Antibody Fv design against a Caulobacter DUF1801 protein

The target is a DUF1801 domain-containing protein from Caulobacter. Its site is a mostly helical surface that mixes charged and hydrophobic side chains, bordered by loops and the C-terminal tail.

Target sequence: MVQSRAANVDDFMQEVAPERRPALDQLRTLCLRAFGPESECMAFGMPAYGPPKLPWIAFNSQKQHIAFYVGQTAMEAFSARLADIDHGKGCVRWRRPDKMDFDLIADMLEHVRLRTKQDPA

Starting Fv: VH: EVQLQQSGAELVRPGASVKLSCTTSGFDISASWVHWVKQRPEQGLEWIGRLSALNRNSKYDPKFQGKATITVDTSSNTAYLHLSSLTSEDTAVYYCDGLKPGSILFYWGPGTSVTVSS VL: DIVMTQSPSSLTVTTGEKVTMTCKSSQSIQSSYYSNNYLTWYQQKPGQSPKLLIYWASTRASGVPDRFTGSGSGTDFTLSISGVQAEDLAVYYCQNDDIRYKTFGAGTKLELK

None of these binders has been made or assayed; the structures and binding effects are all predictions. Binder residues are marked HC (heavy chain) or LC (light chain), and unmarked residues belong to the target. Numbering runs sequentially along each chain and follows no antibody scheme. Each variant is built on, and compared with, the best design so far, and its mutations carry forward only where stated.

LC Y33F/R100M is predicted to bind worse than the starting design. LC Phe33 keeps the tyrosine's contact with Trp56 and adds Ser39. LC Met100 lies against Asp103 and Ala106 but cannot form the arginine's salt bridge to Asp107, a plausible cost on this acidic patch.

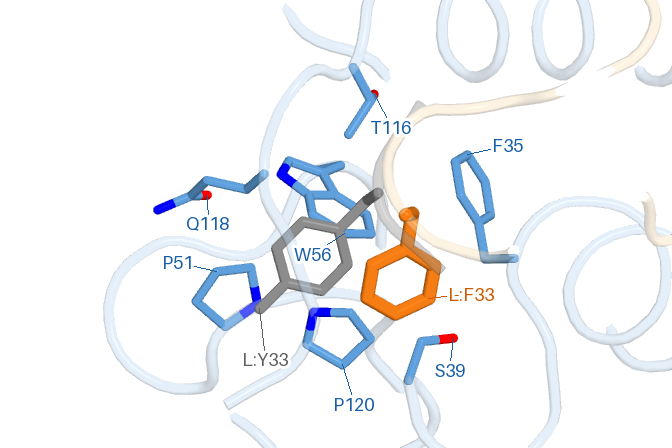
LC Y33F, with the old side chain in gray, the new one in orange, and target residues including Ser39 and Trp56 in blue. Each close-up shows one of several predicted models, with close polar atoms joined by dashes; the discussion ignores those that don't recur across predictions.

HC S32Y with LC Q30Y is expected to reduce affinity. HC Tyr32 loses the serine's faint contact with Gln26, while LC Tyr30 only grazes Arg113 and Leu114, as the glutamine does. These small differences do not explain the decline.

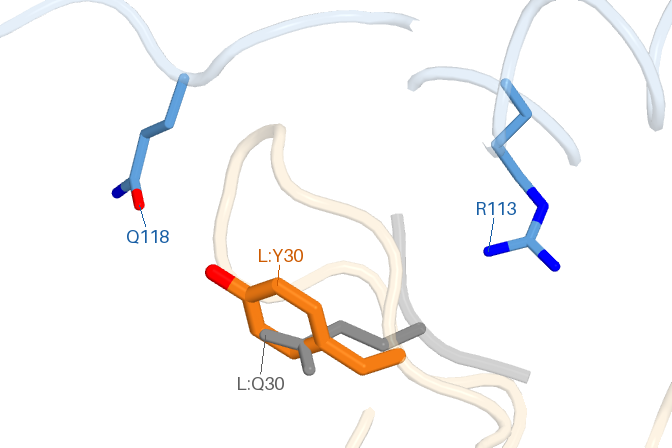
LC Q30Y with target Arg113 and Gln118.

With HC S32H and LC S31D, the Fv is predicted to bind far worse. The original HC serine brushes Gln26, and the LC serine rests against Arg113. An aspartate might seem to suit that arginine, but the variant cannot be placed reliably on the target, so the cause stays open.

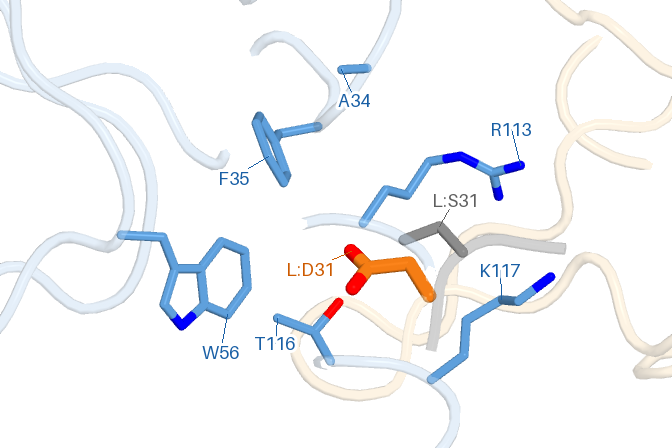
LC S31D with target Phe35, Arg113 and Thr116.

HC G102N with LC I99V is expected to enhance affinity greatly. HC Asn102 keeps the glycine's backbone hydrogen bond to Thr29 and adds packing and hydrogen bonds with Asp25 and Arg28, although HC Pro101 loses contact with Asp25. An amide both donates and accepts hydrogen bonds, which suits neighboring acidic and basic residues. LC Val99 meets Leu30 and Arg33 just as isoleucine does. The new polar contacts may explain the gain, but neither mutation is tried alone. Both carry forward in the best design so far.

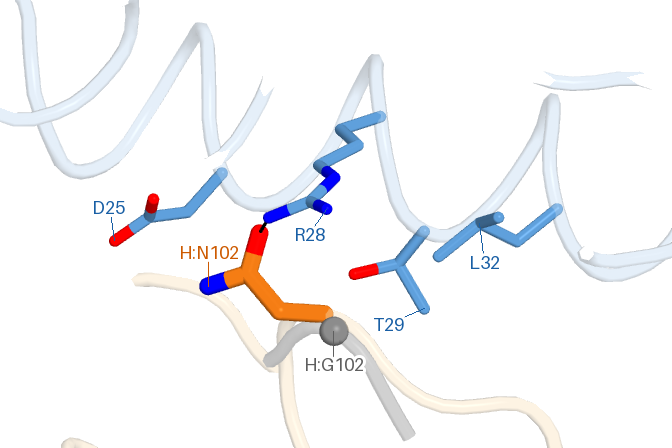
HC G102N with target Asp25, Arg28, Thr29 and Leu32.

HC R50N/N102T is predicted to bind much worse. HC Asn50 gives up the arginine's salt bridge to Asp103, which pairs with HC Lys59 instead. HC Thr102 still touches Asp25 and Arg28 but hydrogen-bonds to neither. Either loss could contribute.

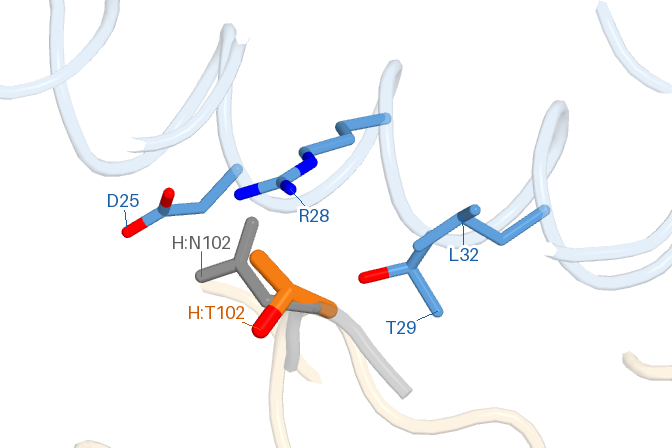
HC N102T with target Asp25, Arg28 and Thr29.

Combining HC S52R with LC N36H leaves predicted affinity about the same. HC Arg52 trades a hydrogen bond to Gln26 for packing against Gln26 and Phe102. LC His36 loses the asparagine's hydrogen bonds with Phe35 and Arg113. The added packing may offset the lost bonds.

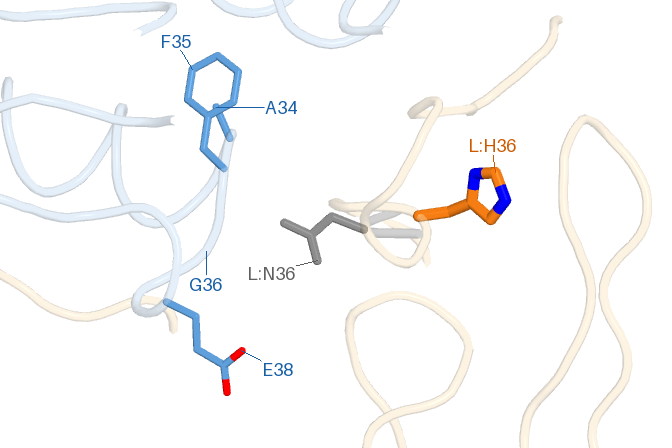
LC N36H with target Phe35, Gly36 and Glu38.

LC S32G/N36R is predicted to bind about as well as the best design so far. LC Gly32 drops the serine's hydrogen bond to the Thr116 backbone. LC Arg36 replaces the bonds to Phe35 and Arg113 with a salt bridge to Glu38, which may compensate.

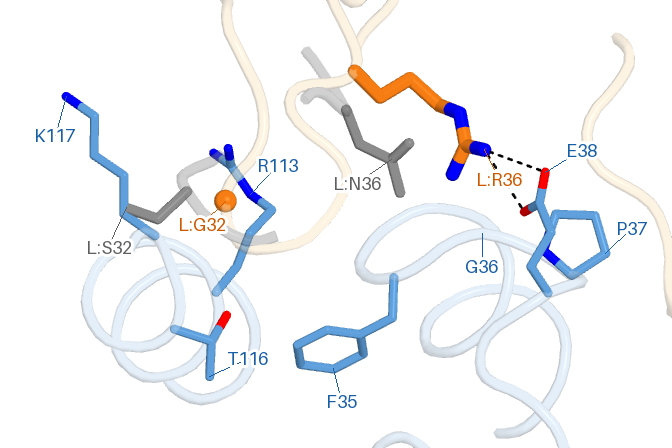
LC S32G/N36R with target Phe35, Glu38, Arg113 and Thr116.

The variant carrying HC A31G and LC I29W is predicted to bind better. Without its methyl group, HC Gly31 only skims Pro22, but HC Ser30 now meets that proline, and Gln26 gains a hydrogen bond from the HC Ser32 backbone and contact with HC Leu54. Glycine may let the loop settle against the helix. LC Trp29 keeps the isoleucine's backbone bond to Arg113, and its share of the gain is unknown. Both mutations join the best design so far.

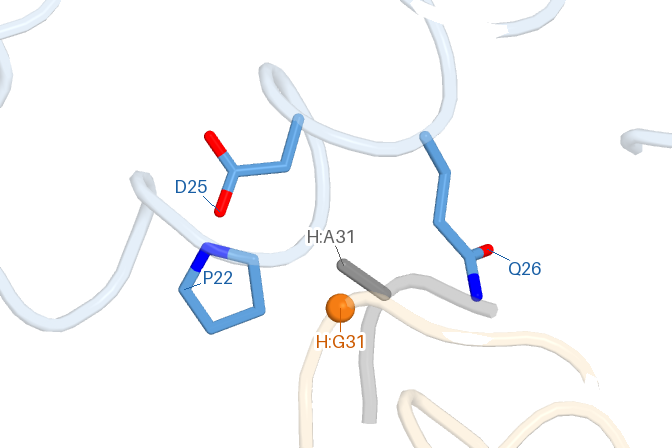
HC A31G with target Pro22, Asp25 and Gln26.

HC A53Q/K100R is expected to reduce affinity. HC Gln53 loses the alanine's light touch on Gln26, and HC Arg100, like the lysine, hardly reaches Thr29. The effect may be indirect, since the contacts of HC Ser30 with Pro22 and HC Ser32 with Gln26 disappear.

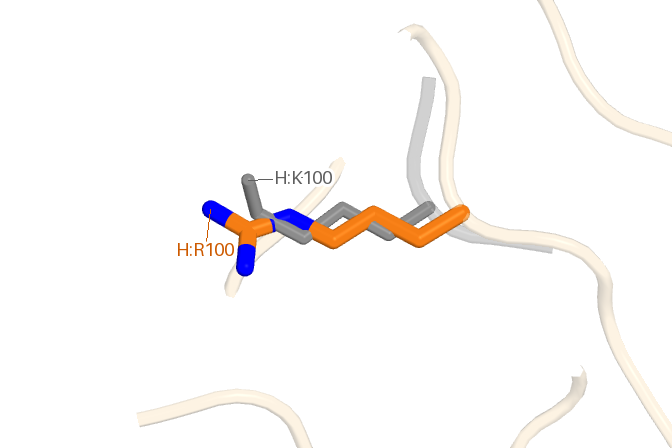
HC K100R, with no target residue near enough to draw.

For HC L99T/F106A, predicted binding is far worse. HC Leu99 and HC Phe106 both pack against Arg33, and the leucine also meets Thr29. Smaller side chains may uncover the arginine's aliphatic stem or destabilize CDR-H3, but no trustworthy model of this complex is available to check.

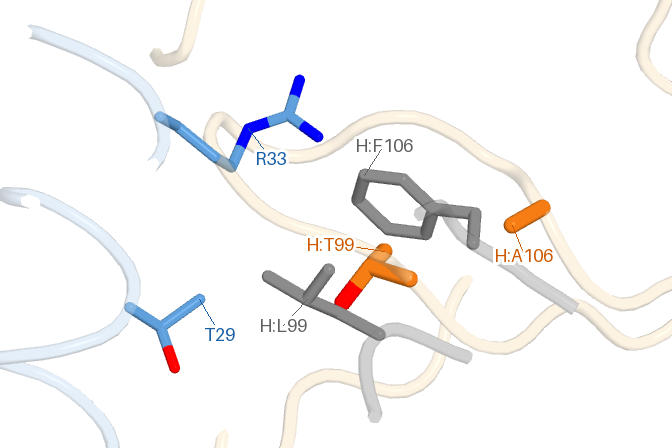
HC L99T/F106A laid onto the earlier design's pose, with target Thr29 and Arg33.

HC I104L with LC Y34P makes little difference to expected affinity. HC Leu104 preserves the contacts with Leu32 and Arg33 and adds Pro37. LC Pro34 loses the tyrosine's hydrogen bonds to Phe35 and Ser39 and its packing against Phe35 and Trp56. Either those contacts are dispensable or the leucine makes up for them.

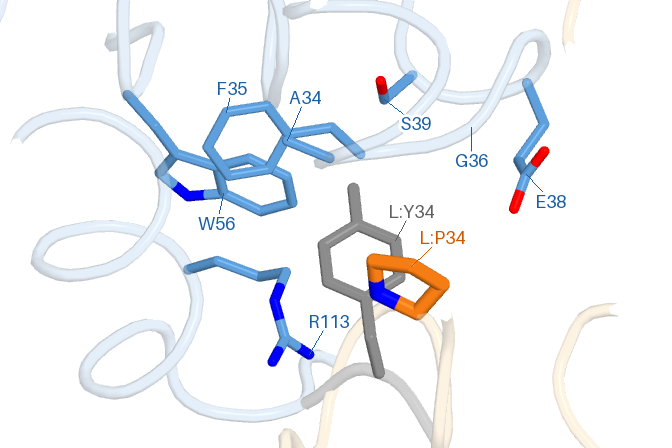
LC Y34P with target Phe35, Ser39 and Trp56.

Together, HC N102T and LC S32G are expected to reduce affinity sharply. HC Thr102 keeps the backbone bond to Thr29 but loses Arg28 altogether and the hydrogen bond to Asp25. LC Gly32 loses the bond to Thr116. Threonine now features in two large declines, so its branched side chain may fit this loop poorly, though each time a second mutation is present.

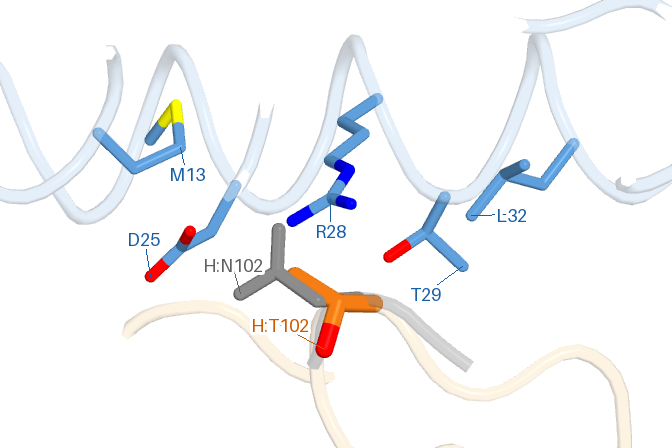
HC N102T with target Met13, Asp25, Arg28 and Thr29.

HC F106Q with LC D97R is predicted to bind far worse. HC Gln106 gives up the phenylalanine's packing against Arg33. LC Arg97 retains a backbone bond to that same residue, but puts a positive charge beside it where the aspartate offers a salt bridge. Repulsion and lost packing are both likely causes.

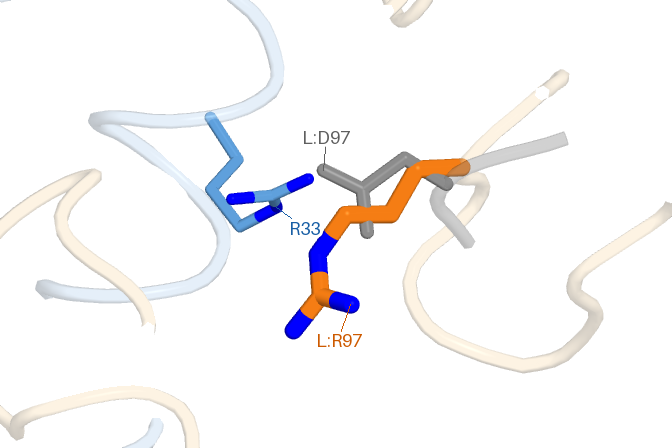
LC D97R with target Arg33.

Pairing HC S52A with LC S32G is expected to reduce affinity. Each mutation removes a hydroxyl and its hydrogen bond, to Gln26 and Thr116 respectively, and LC Trp29 and LC Ser31 lose contacts with Arg113. Unlike arginine at HC position 52, alanine offers no packing in return, which may matter.

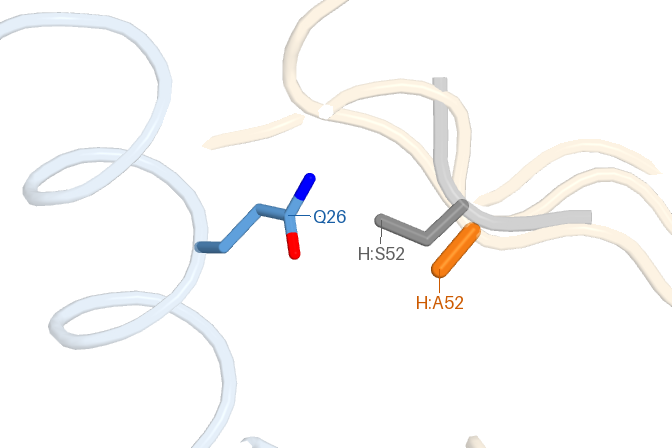
HC S52A with target Gln26.

With HC I104P and LC Y33G, the design is predicted to bind worse. HC Pro104 holds on to Arg33 but loses Leu32. LC Gly33 gives up the tyrosine's packing along the tail from Thr116 to Asp119. Reduced coverage at either place could be responsible.

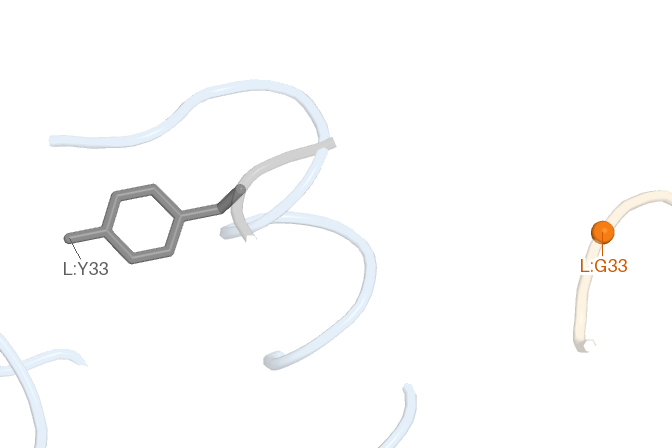
LC Y33G, with the old binder laid onto the new pose and no target residue near enough to draw.

HC K100S with LC W29R is expected to reduce affinity. HC position 100 remains at the fringe of Thr29, while LC Arg29 loses the tryptophan's backbone bond to Arg113. The contacts of HC Ser30 with Pro22 and HC Ser32 with Gln26 also go, suggesting a wider shift in fit.

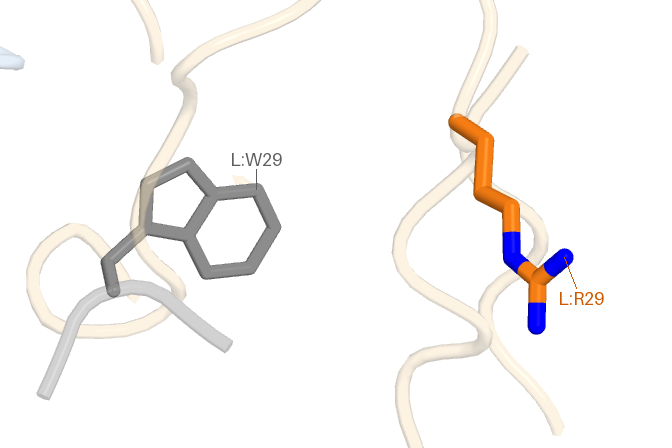
LC W29R, with the old binder laid onto the new pose and no target residue within drawing range.

HC N102G/S103Q leaves predicted binding essentially unchanged. HC Gly102 loses Asp25 and Arg28 but keeps its backbone bond to Thr29. HC Gln103 adds another backbone bond to Thr29, which the serine only grazes, and HC Trp33 also gains contact there. The asparagine is therefore replaceable in this setting, perhaps because a closer fit to Thr29 compensates.

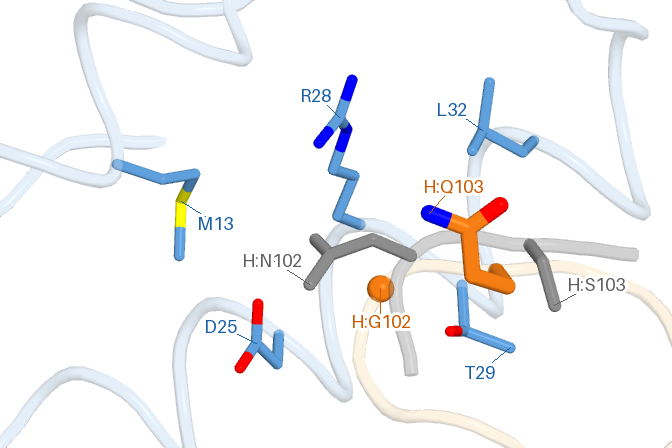
HC N102G/S103Q with target Asp25, Arg28, Thr29 and Leu32.

The best design overall carries HC A31G/G102N and LC I29W/I99V. It is predicted to bind far better than the start, and its interface is modelled with confidence.

Final Fv: VH: EVQLQQSGAELVRPGASVKLSCTTSGFDISGSWVHWVKQRPEQGLEWIGRLSALNRNSKYDPKFQGKATITVDTSSNTAYLHLSSLTSEDTAVYYCDGLKPNSILFYWGPGTSVTVSS VL: DIVMTQSPSSLTVTTGEKVTMTCKSSQSWQSSYYSNNYLTWYQQKPGQSPKLLIYWASTRASGVPDRFTGSGSGTDFTLSISGVQAEDLAVYYCQNDDVRYKTFGAGTKLELK

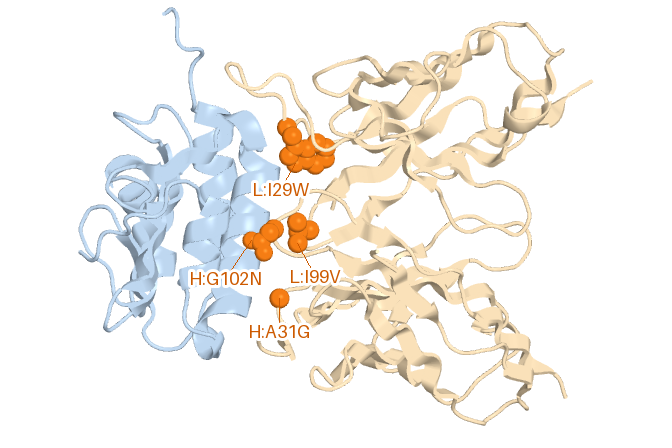
The final complex, with the target in pale blue, the binder in pale orange, and side chains that differ from the start as orange spheres.

The predictions favor a binder that surrounds Arg33 with hydrophobic side chains at HC positions 99, 104 and 106 and LC position 99, and pairs its charge with LC Asp97. Along the same helix, they favor a backbone bond to Thr29 and an amide at HC position 102 for Asp25 and Arg28, although HC Gly102 with HC Gln103 does about as well. Near Pro22 and Gln26, small residues at HC positions 31, 32 and 53 appear to fit, with a side chain at HC position 52 that can bond to or pack against Gln26. The acidic Asp103 and Asp107 are matched by HC Arg50 and LC Arg100, while the tail takes an aromatic ring at LC position 33 and Arg113 a backbone bond from LC Trp29.

Because the mutations come in pairs, these single-position preferences are inferences. On that basis, the predictions argue against positive charge beside Arg33, small or polar replacements for the hydrophobic residues around it, threonine at HC position 102, and removing the arginines that face the acidic patch.